# Designing a minibinder for hypoxia-inducible factor-proline dioxygenase

Target, hypoxia-inducible factor-proline dioxygenase: MVACYPGNGTGYVRHVDNPNGDGRCITCIYYLNKNWDSKLHGGILRIFPEGKSYVADVEPIFDRLLFFWSDRRNPHEVQPSYATRYAMTVWYFDAEERAEAKKKFRNLTDARKREAPLNED

Starting binder: DDDDDDVEFDIDADTRSVRMRFDGDSFKAIMHKDGKVEIKNLDDGTVETVYAEIISYEDEDGEEPNIIIVDLRNVNAKFILAIILALLAFFLL

Structure prediction before any mutation:
Amino acid sequence: MVACYPGNGTGYVRHVDNPNGDGRCITCIYYLNKNWDSKLHGGILRIFPEGKSYVADVEPIFDRLLFFWSDRRNPHEVQPSYATRYAMTVWYFDAEERAEAKKKFRNLTDARKREAPLNED
Amino acid sequence: DDDDDDVEFDIDADTRSVRMRFDGDSFKAIMHKDGKVEIKNLDDGTVETVYAEIISYEDEDGEEPNIIIVDLRNVNAKFILAIILALLAFFLL
């Protein structure tokens, strides 16, 4: 998936890509932003590894590739962005977890919930 | 014909390597614990080496990666998908 995020001072609130076992196990992001200066343009991805006192700040610079576990190990946010921010996101699935998620979905009969993966940078 | 689109992805945990085939080319990558990734195109003999920053979740010795960051600047575009797949394999080891 390729995403274009407007540079109007918006970001993305802290979230987890797969908090509830939807099958996604690895988030892969490839950044496409030439001449990105985070002091001017913002848009830093801040990752808060669960149970740790440090944060990992990732600048969305051109040709940077990023992988992290999609589950509750890695809550993350995107700080406000002041230039158009391009990223390419791919999720990799654990087959066993995905099959179990589909089984739970069938059993609940509230079936219109969240089959689609969450699409967050 | 369309058989050139065969895709393979075989991880060998003992050698910390992966063999890959896509887009008509075969690649082999070796993934070192320090983040060095060596990739060879088996069809034409060309090679790439990239260095990844690895942030470990469980302890500081880097035994279980949590976050991997690599800058692909100046890497031959033919190798980019192979590098992506190799780093994914790193998580699976």
């Amino acid at each position: 998936m390729v995403a274009c995020y407007p540079g109007n001072g918006t970001g993305y609130v802290r979230h987890v890509d797969n908090p509830n076992g939807d099958g996604r196990c690895i988030t892969c992001i490839y950044y496409l932003n030439k001449n990105w200066d985070s002091k001017l343009h913002g848009g830093i991805l801040r990752i808060f590894p669960e149970g740790k006192s440090y944060v990992a700040d990732v600048e969305p610079i051109f040709d940077r590739l990023l992988f992290f576990w999609s589950d509750r190990r890695n809550p993350h946010e995107v700080q406000p962005s002041y230039a158009t921010r391009y990223a390419m996101t791919v999720w990799y699935f654990d087959a066993e977890e995905r099959a179990e998620a589909k089984k739970k979905f069938r059993n609940l009969t509230d079936a219109r919930k969240r089959e689609a993966p969450l699409n967050e940078d | 014909d369309d058989d050139d689109d065969d895709v393979e992805f075989d991880i060998d945990a003992d050698t910390r390597s992966v063999r890959m085939r896509f887009d008509g080319d075969s690649f082999k990558a070796i993934m070192h614990k320090d983040g060095k990734v060596e990739i060879k195109n088996l069809d034409d003999g060309t090679v790439e080496t990239v260095y990844a920053e690895i942030i470990s979740y469980e302890d500081e010795d880097g035994e279980e990666p949590n976050i991997i960051i690599v800058d692909l600047r100046n890497v031959n575009a033919k190798f980019i998908l192979a590098i992506i797949l190799a780093l994914l394999a790193f998580f699976l080891l």

All structures and binding effects here are computed predictions, not experimental measurements.

## 1. P65K+I67P

On the binder's edge strand, P65 forms a backbone hydrogen bond to target W69, and I67 packs against target I47. Could P65K+I67P boost predicted affinity?

No, it is predicted to reduce binding, so the starting design remains the reference. P67 touches target I47, A56 and L66, but K65 holds no steady contact. Proline may distort the strand, though either change could be responsible.

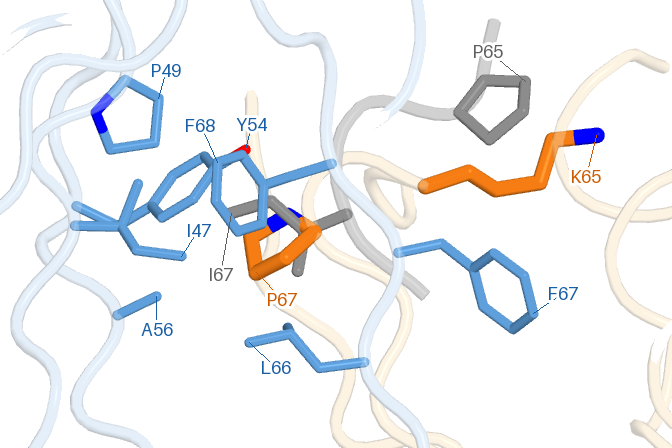
P65K+I67P near target I47, A56 and L66, with old side chains gray, new ones orange and target residues blue. Here and below, any dashes link polar atoms that lie close in one sampled model; the text counts only contacts that most of the models share.

## 2. K40R

Binder K40, on another strand, has no lasting target contact. Before ordering K40R, should we expect binding to suffer?

No, the prediction is essentially neutral. Arginine keeps the charge and also stays clear of the target.

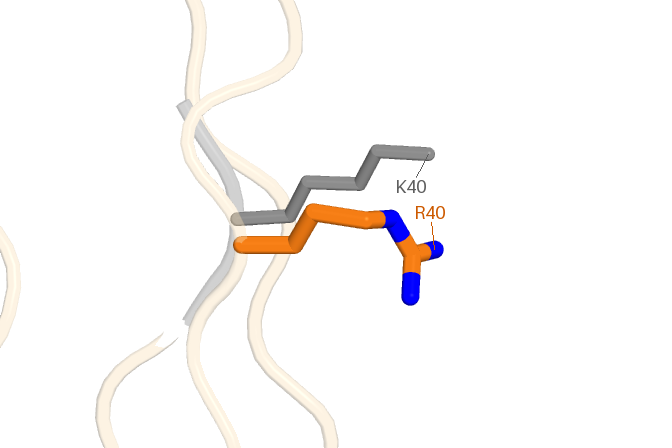
K40R, with no target residue close enough to draw.

## 3. I84M

I84, on the binder's helix, rests against target L65 and F67. Does I84M make the binder stick better?

No, predicted binding stays roughly where it was. Methionine keeps L65 and loses F67, suggesting that the latter contact is dispensable.

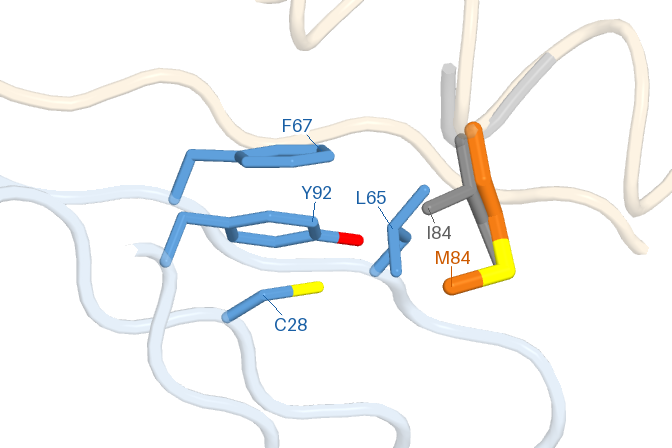
I84M beside target L65 and F67.

## 4. Y57D

Binder strand residue Y57 hydrogen-bonds to target E50's backbone and leans on E50 and R73. Is Y57D a change we would regret?

Not really; modelled binding is about the same. Aspartate touches target K52 instead, so the ring seems to contribute little.

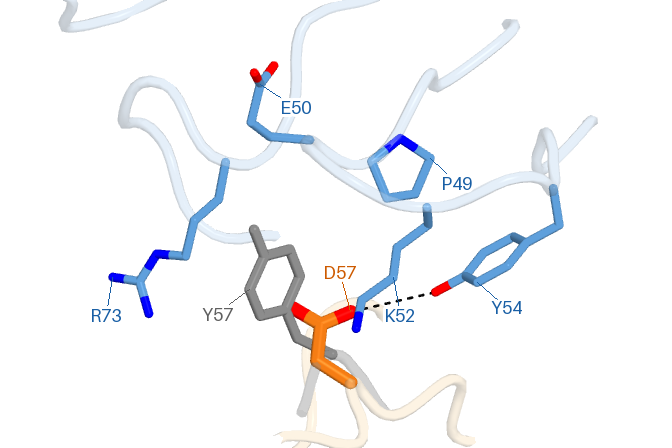
Y57D near target E50, K52 and R73.

## 5. I67E

Binder I67 meets the hydrophobic target residue I47. Could I67E strengthen modelled binding?

No, it is expected to weaken it. Glutamate leaves I47 for target F68, and nearby packing on target W69 and L65 disappears. A charge probably suits this oily patch poorly.

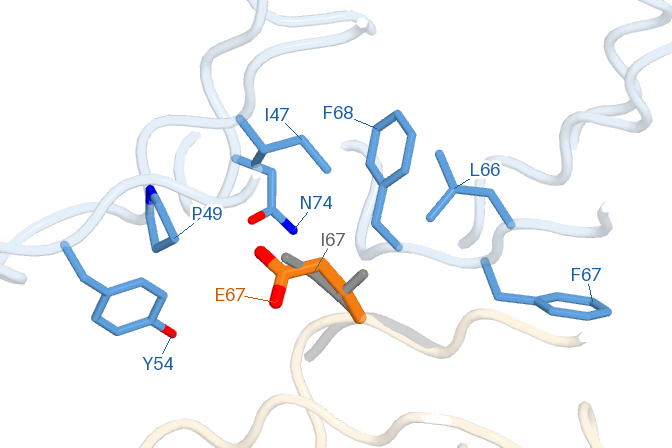
I67E near target I47 and F68.

## 6. Y57S

The reference still has Y57 against target E50 and R73. Would Y57S hurt binding?

No, it is predicted to make little difference. S57 forms a backbone hydrogen bond to target K52, again suggesting a tolerant position.

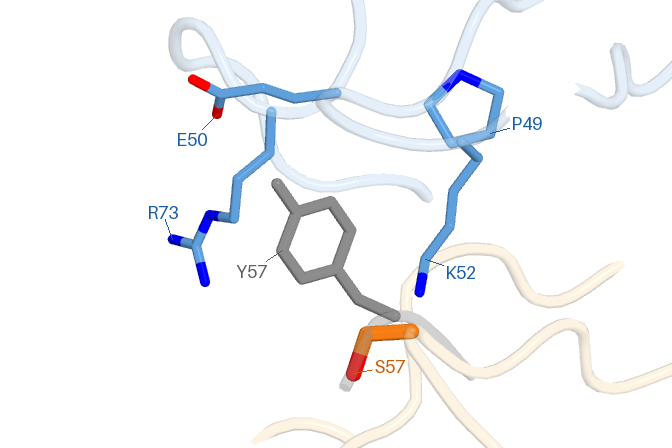
Y57S near target E50, K52 and R73.

## 7. I68A

Binder I68 pairs backbone to backbone with target F67 and packs against it. Does I68A give a tighter hold?

Yes, predicted binding improves, and this variant becomes the reference. Alanine keeps the backbone pairing but gives up the packing. Less bulk may let F67 settle between the binder's strand and helix.

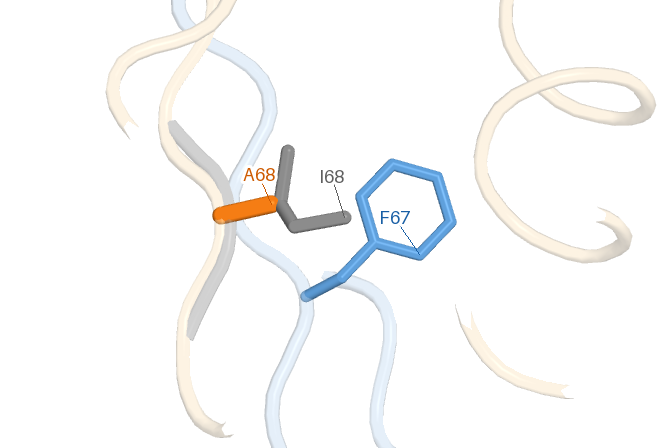
I68A beside target F67.

## 8. I80K+F90L

Neither I80 nor F90, both on the binder's helix, consistently touches the target. Would we regret ordering I80K+F90L?

No, modelled binding improves, and both changes join the reference. K80 forms a salt bridge with target D63, while L90 stays out of contact. The charge pair is a plausible cause, but neither change is tested alone.

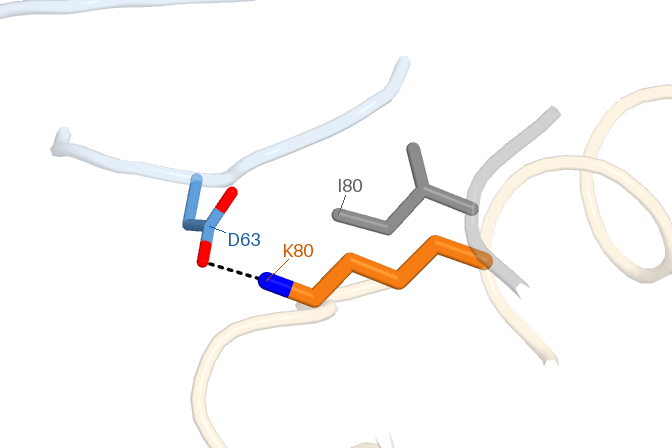
I80K beside target D63.

## 9. I54V

Binder strand residue I54 makes no steady target contact. Could I54V raise predicted affinity?

No, computed binding stays about level. Valine makes no contact either, so the interface probably has no use for the missing carbon.

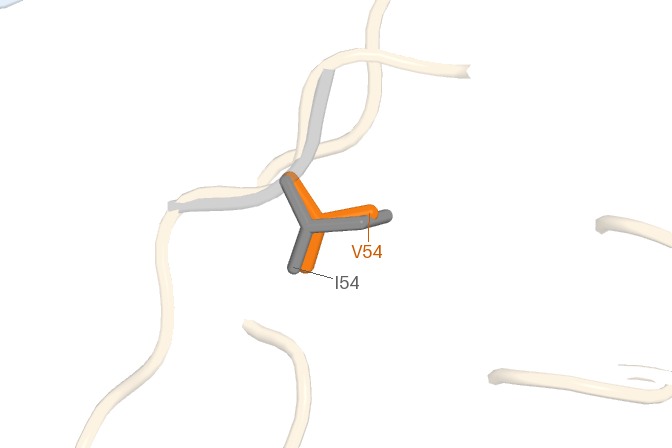
I54V, with no target residue near enough to show.

## 10. F91W

F91, near the end of the binder's helix, nestles against target F67, F68 and W69. Does F91W harm binding?

Yes, predicted binding suffers badly. Tryptophan keeps those partners and adds target I26, while binder I67 loses target P49 and N74. The larger ring may pry the neighboring strand out of position.

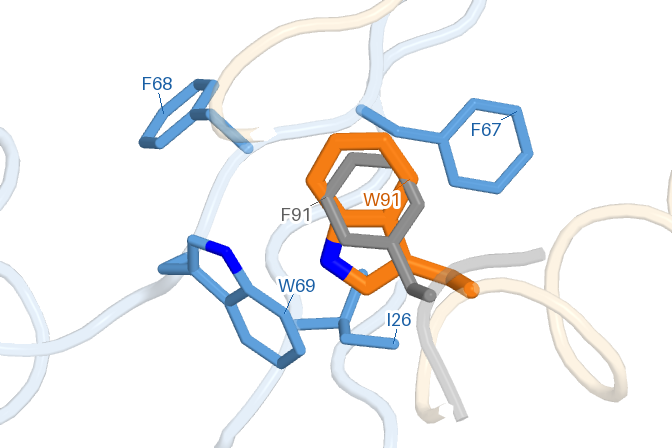
F91W among target I26, F67, F68 and W69.

## 11. L92F

Next along the helix, binder L92 touches target I26. Does L92F help the binder stick?

No, it makes modelled binding far worse. Phenylalanine reaches target W69 as well as I26, but binder I67 again loses target P49 and N74. Despite the added contact, this end of the helix appears short of room.

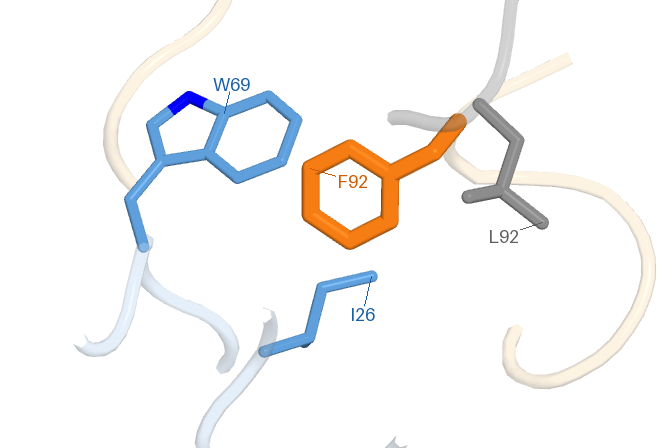
L92F beside target I26 and W69.

## 12. I84A

In the current reference, binder I84 packs on target L65. Is I84A an order we would regret?

No, it improves predicted binding and is carried forward. Alanine only grazes target L65 and F67, while binder L88 gains target I26 and binder L92 gains target Y92. A small side chain may let the helix seat better, which the bulkier methionine would not allow.

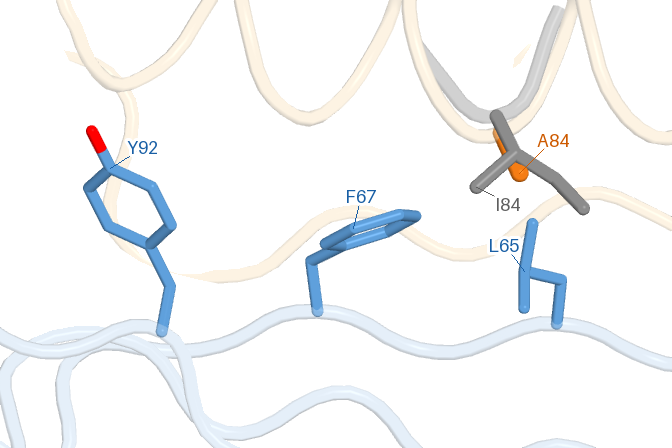
I84A near target L65, F67 and Y92.

## 13. I67L

Binder I67 still sits against target I47. Could I67L improve computed affinity?

No, it is predicted to lower it. Leucine keeps I47 and adds target L66 and F68, but the helix loses its newly gained contacts with target I26 and Y92. Isoleucine's strand-favoring, beta-branched shape may matter, since glutamate and proline lack it too.

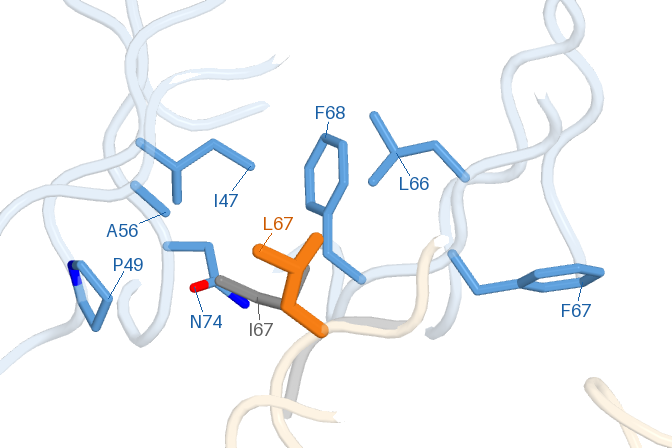
I67L among target I47, L66 and F68.

## 14. K80S+F91Y

Binder K80 pairs with target D63, and binder F91 lies against target I26, F67, F68 and W69. Does K80S+F91Y hurt binding?

Yes, binding is expected to suffer. Serine forfeits the salt bridge, while tyrosine keeps the packing and adds a hydrogen bond to F67's backbone. The lost charge pair, a crowded hydroxyl or both could be responsible.

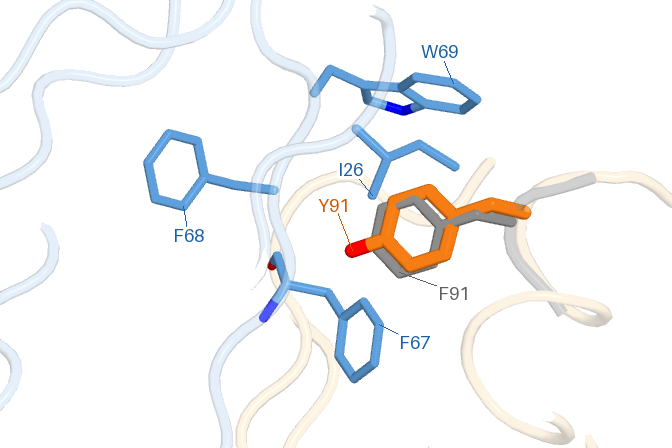
F91Y among target I26, F67, F68 and W69.

## 15. V70R+D71Q

On the binder's edge strand, V70 pairs with target L65's backbone and packs on that residue, while D71 forms a salt bridge with target R64. Does V70R+D71Q tighten the grip?

No, predicted binding is far worse. The binder can no longer be placed reliably, so new contacts cannot be read. Putting a charge against L65 and removing R64's acidic partner are both plausible causes.

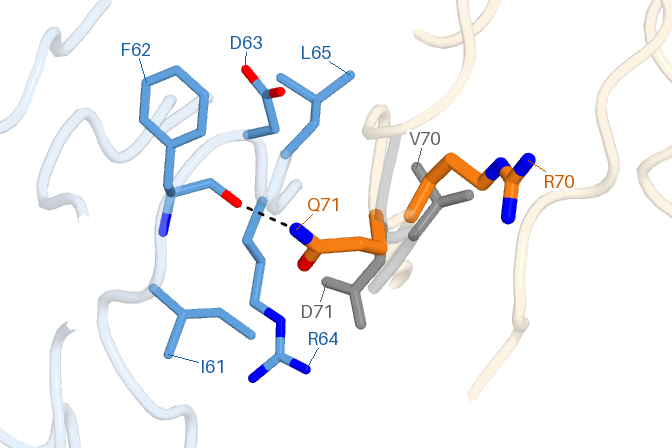
V70R+D71Q near target R64 and L65.

## 16. D71R+A84V

Binder D71 is paired with target R64, and binder A84 just brushes target L65 and F67. Would we regret D71R+A84V?

Probably; modelled binding gets worse. R71 lies against target I61 and R64 and hydrogen-bonds to target F62's backbone, while V84 packs on L65. Like charges replace a salt bridge and bulk returns to the helix, so either change may be costly.

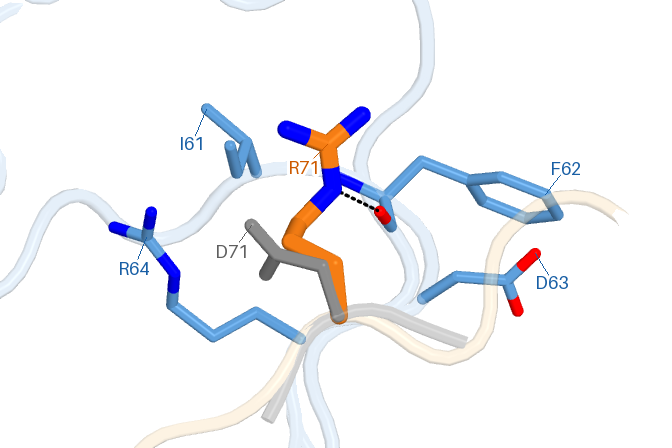
D71R near target I61, F62 and R64.

## The final design

Variant 12 is the best overall. It carries I68A+I80K+I84A+F90L and is predicted to bind far better than the start, with a confidently modelled interface.

Final binder: DDDDDDVEFDIDADTRSVRMRFDGDSFKAIMHKDGKVEIKNLDDGTVETVYAEIISYEDEDGEEPNIAIVDLRNVNAKFKLAIALALLALFLL

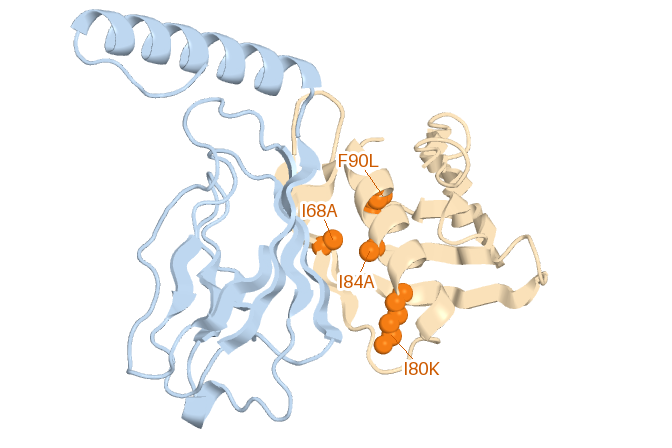
The final complex, with the target pale blue, the binder pale orange and changed side chains as orange spheres.

## What this target wants

The predictions favor a binder strand that extends the target's sheet, with binder N66, A68, V70 and L72 pairing through their backbones with target W69, F67, L65 and D63. Along it, they favor isoleucine at 67 against target I47, alanine at 68, a hydrophobic residue at 70 and an acid at 71 facing target R64. The last two preferences rest on combined changes.

On the binder's helix, they favor alanine at 84, which seems to help L87, L88, F91 and L92 cover the hydrophobic face formed by target I26, F67, W69 and Y92. Lysine at 80 opposite target D63 also looks useful, though it is never tested alone. Binder positions 40, 54 and 57 tolerate the changes tried.

The predictions argue against larger rings at binder positions 91 and 92, replacing I67, and giving up either salt bridge. On this surface, a well-seated strand and helix appear to matter more than extra contacts.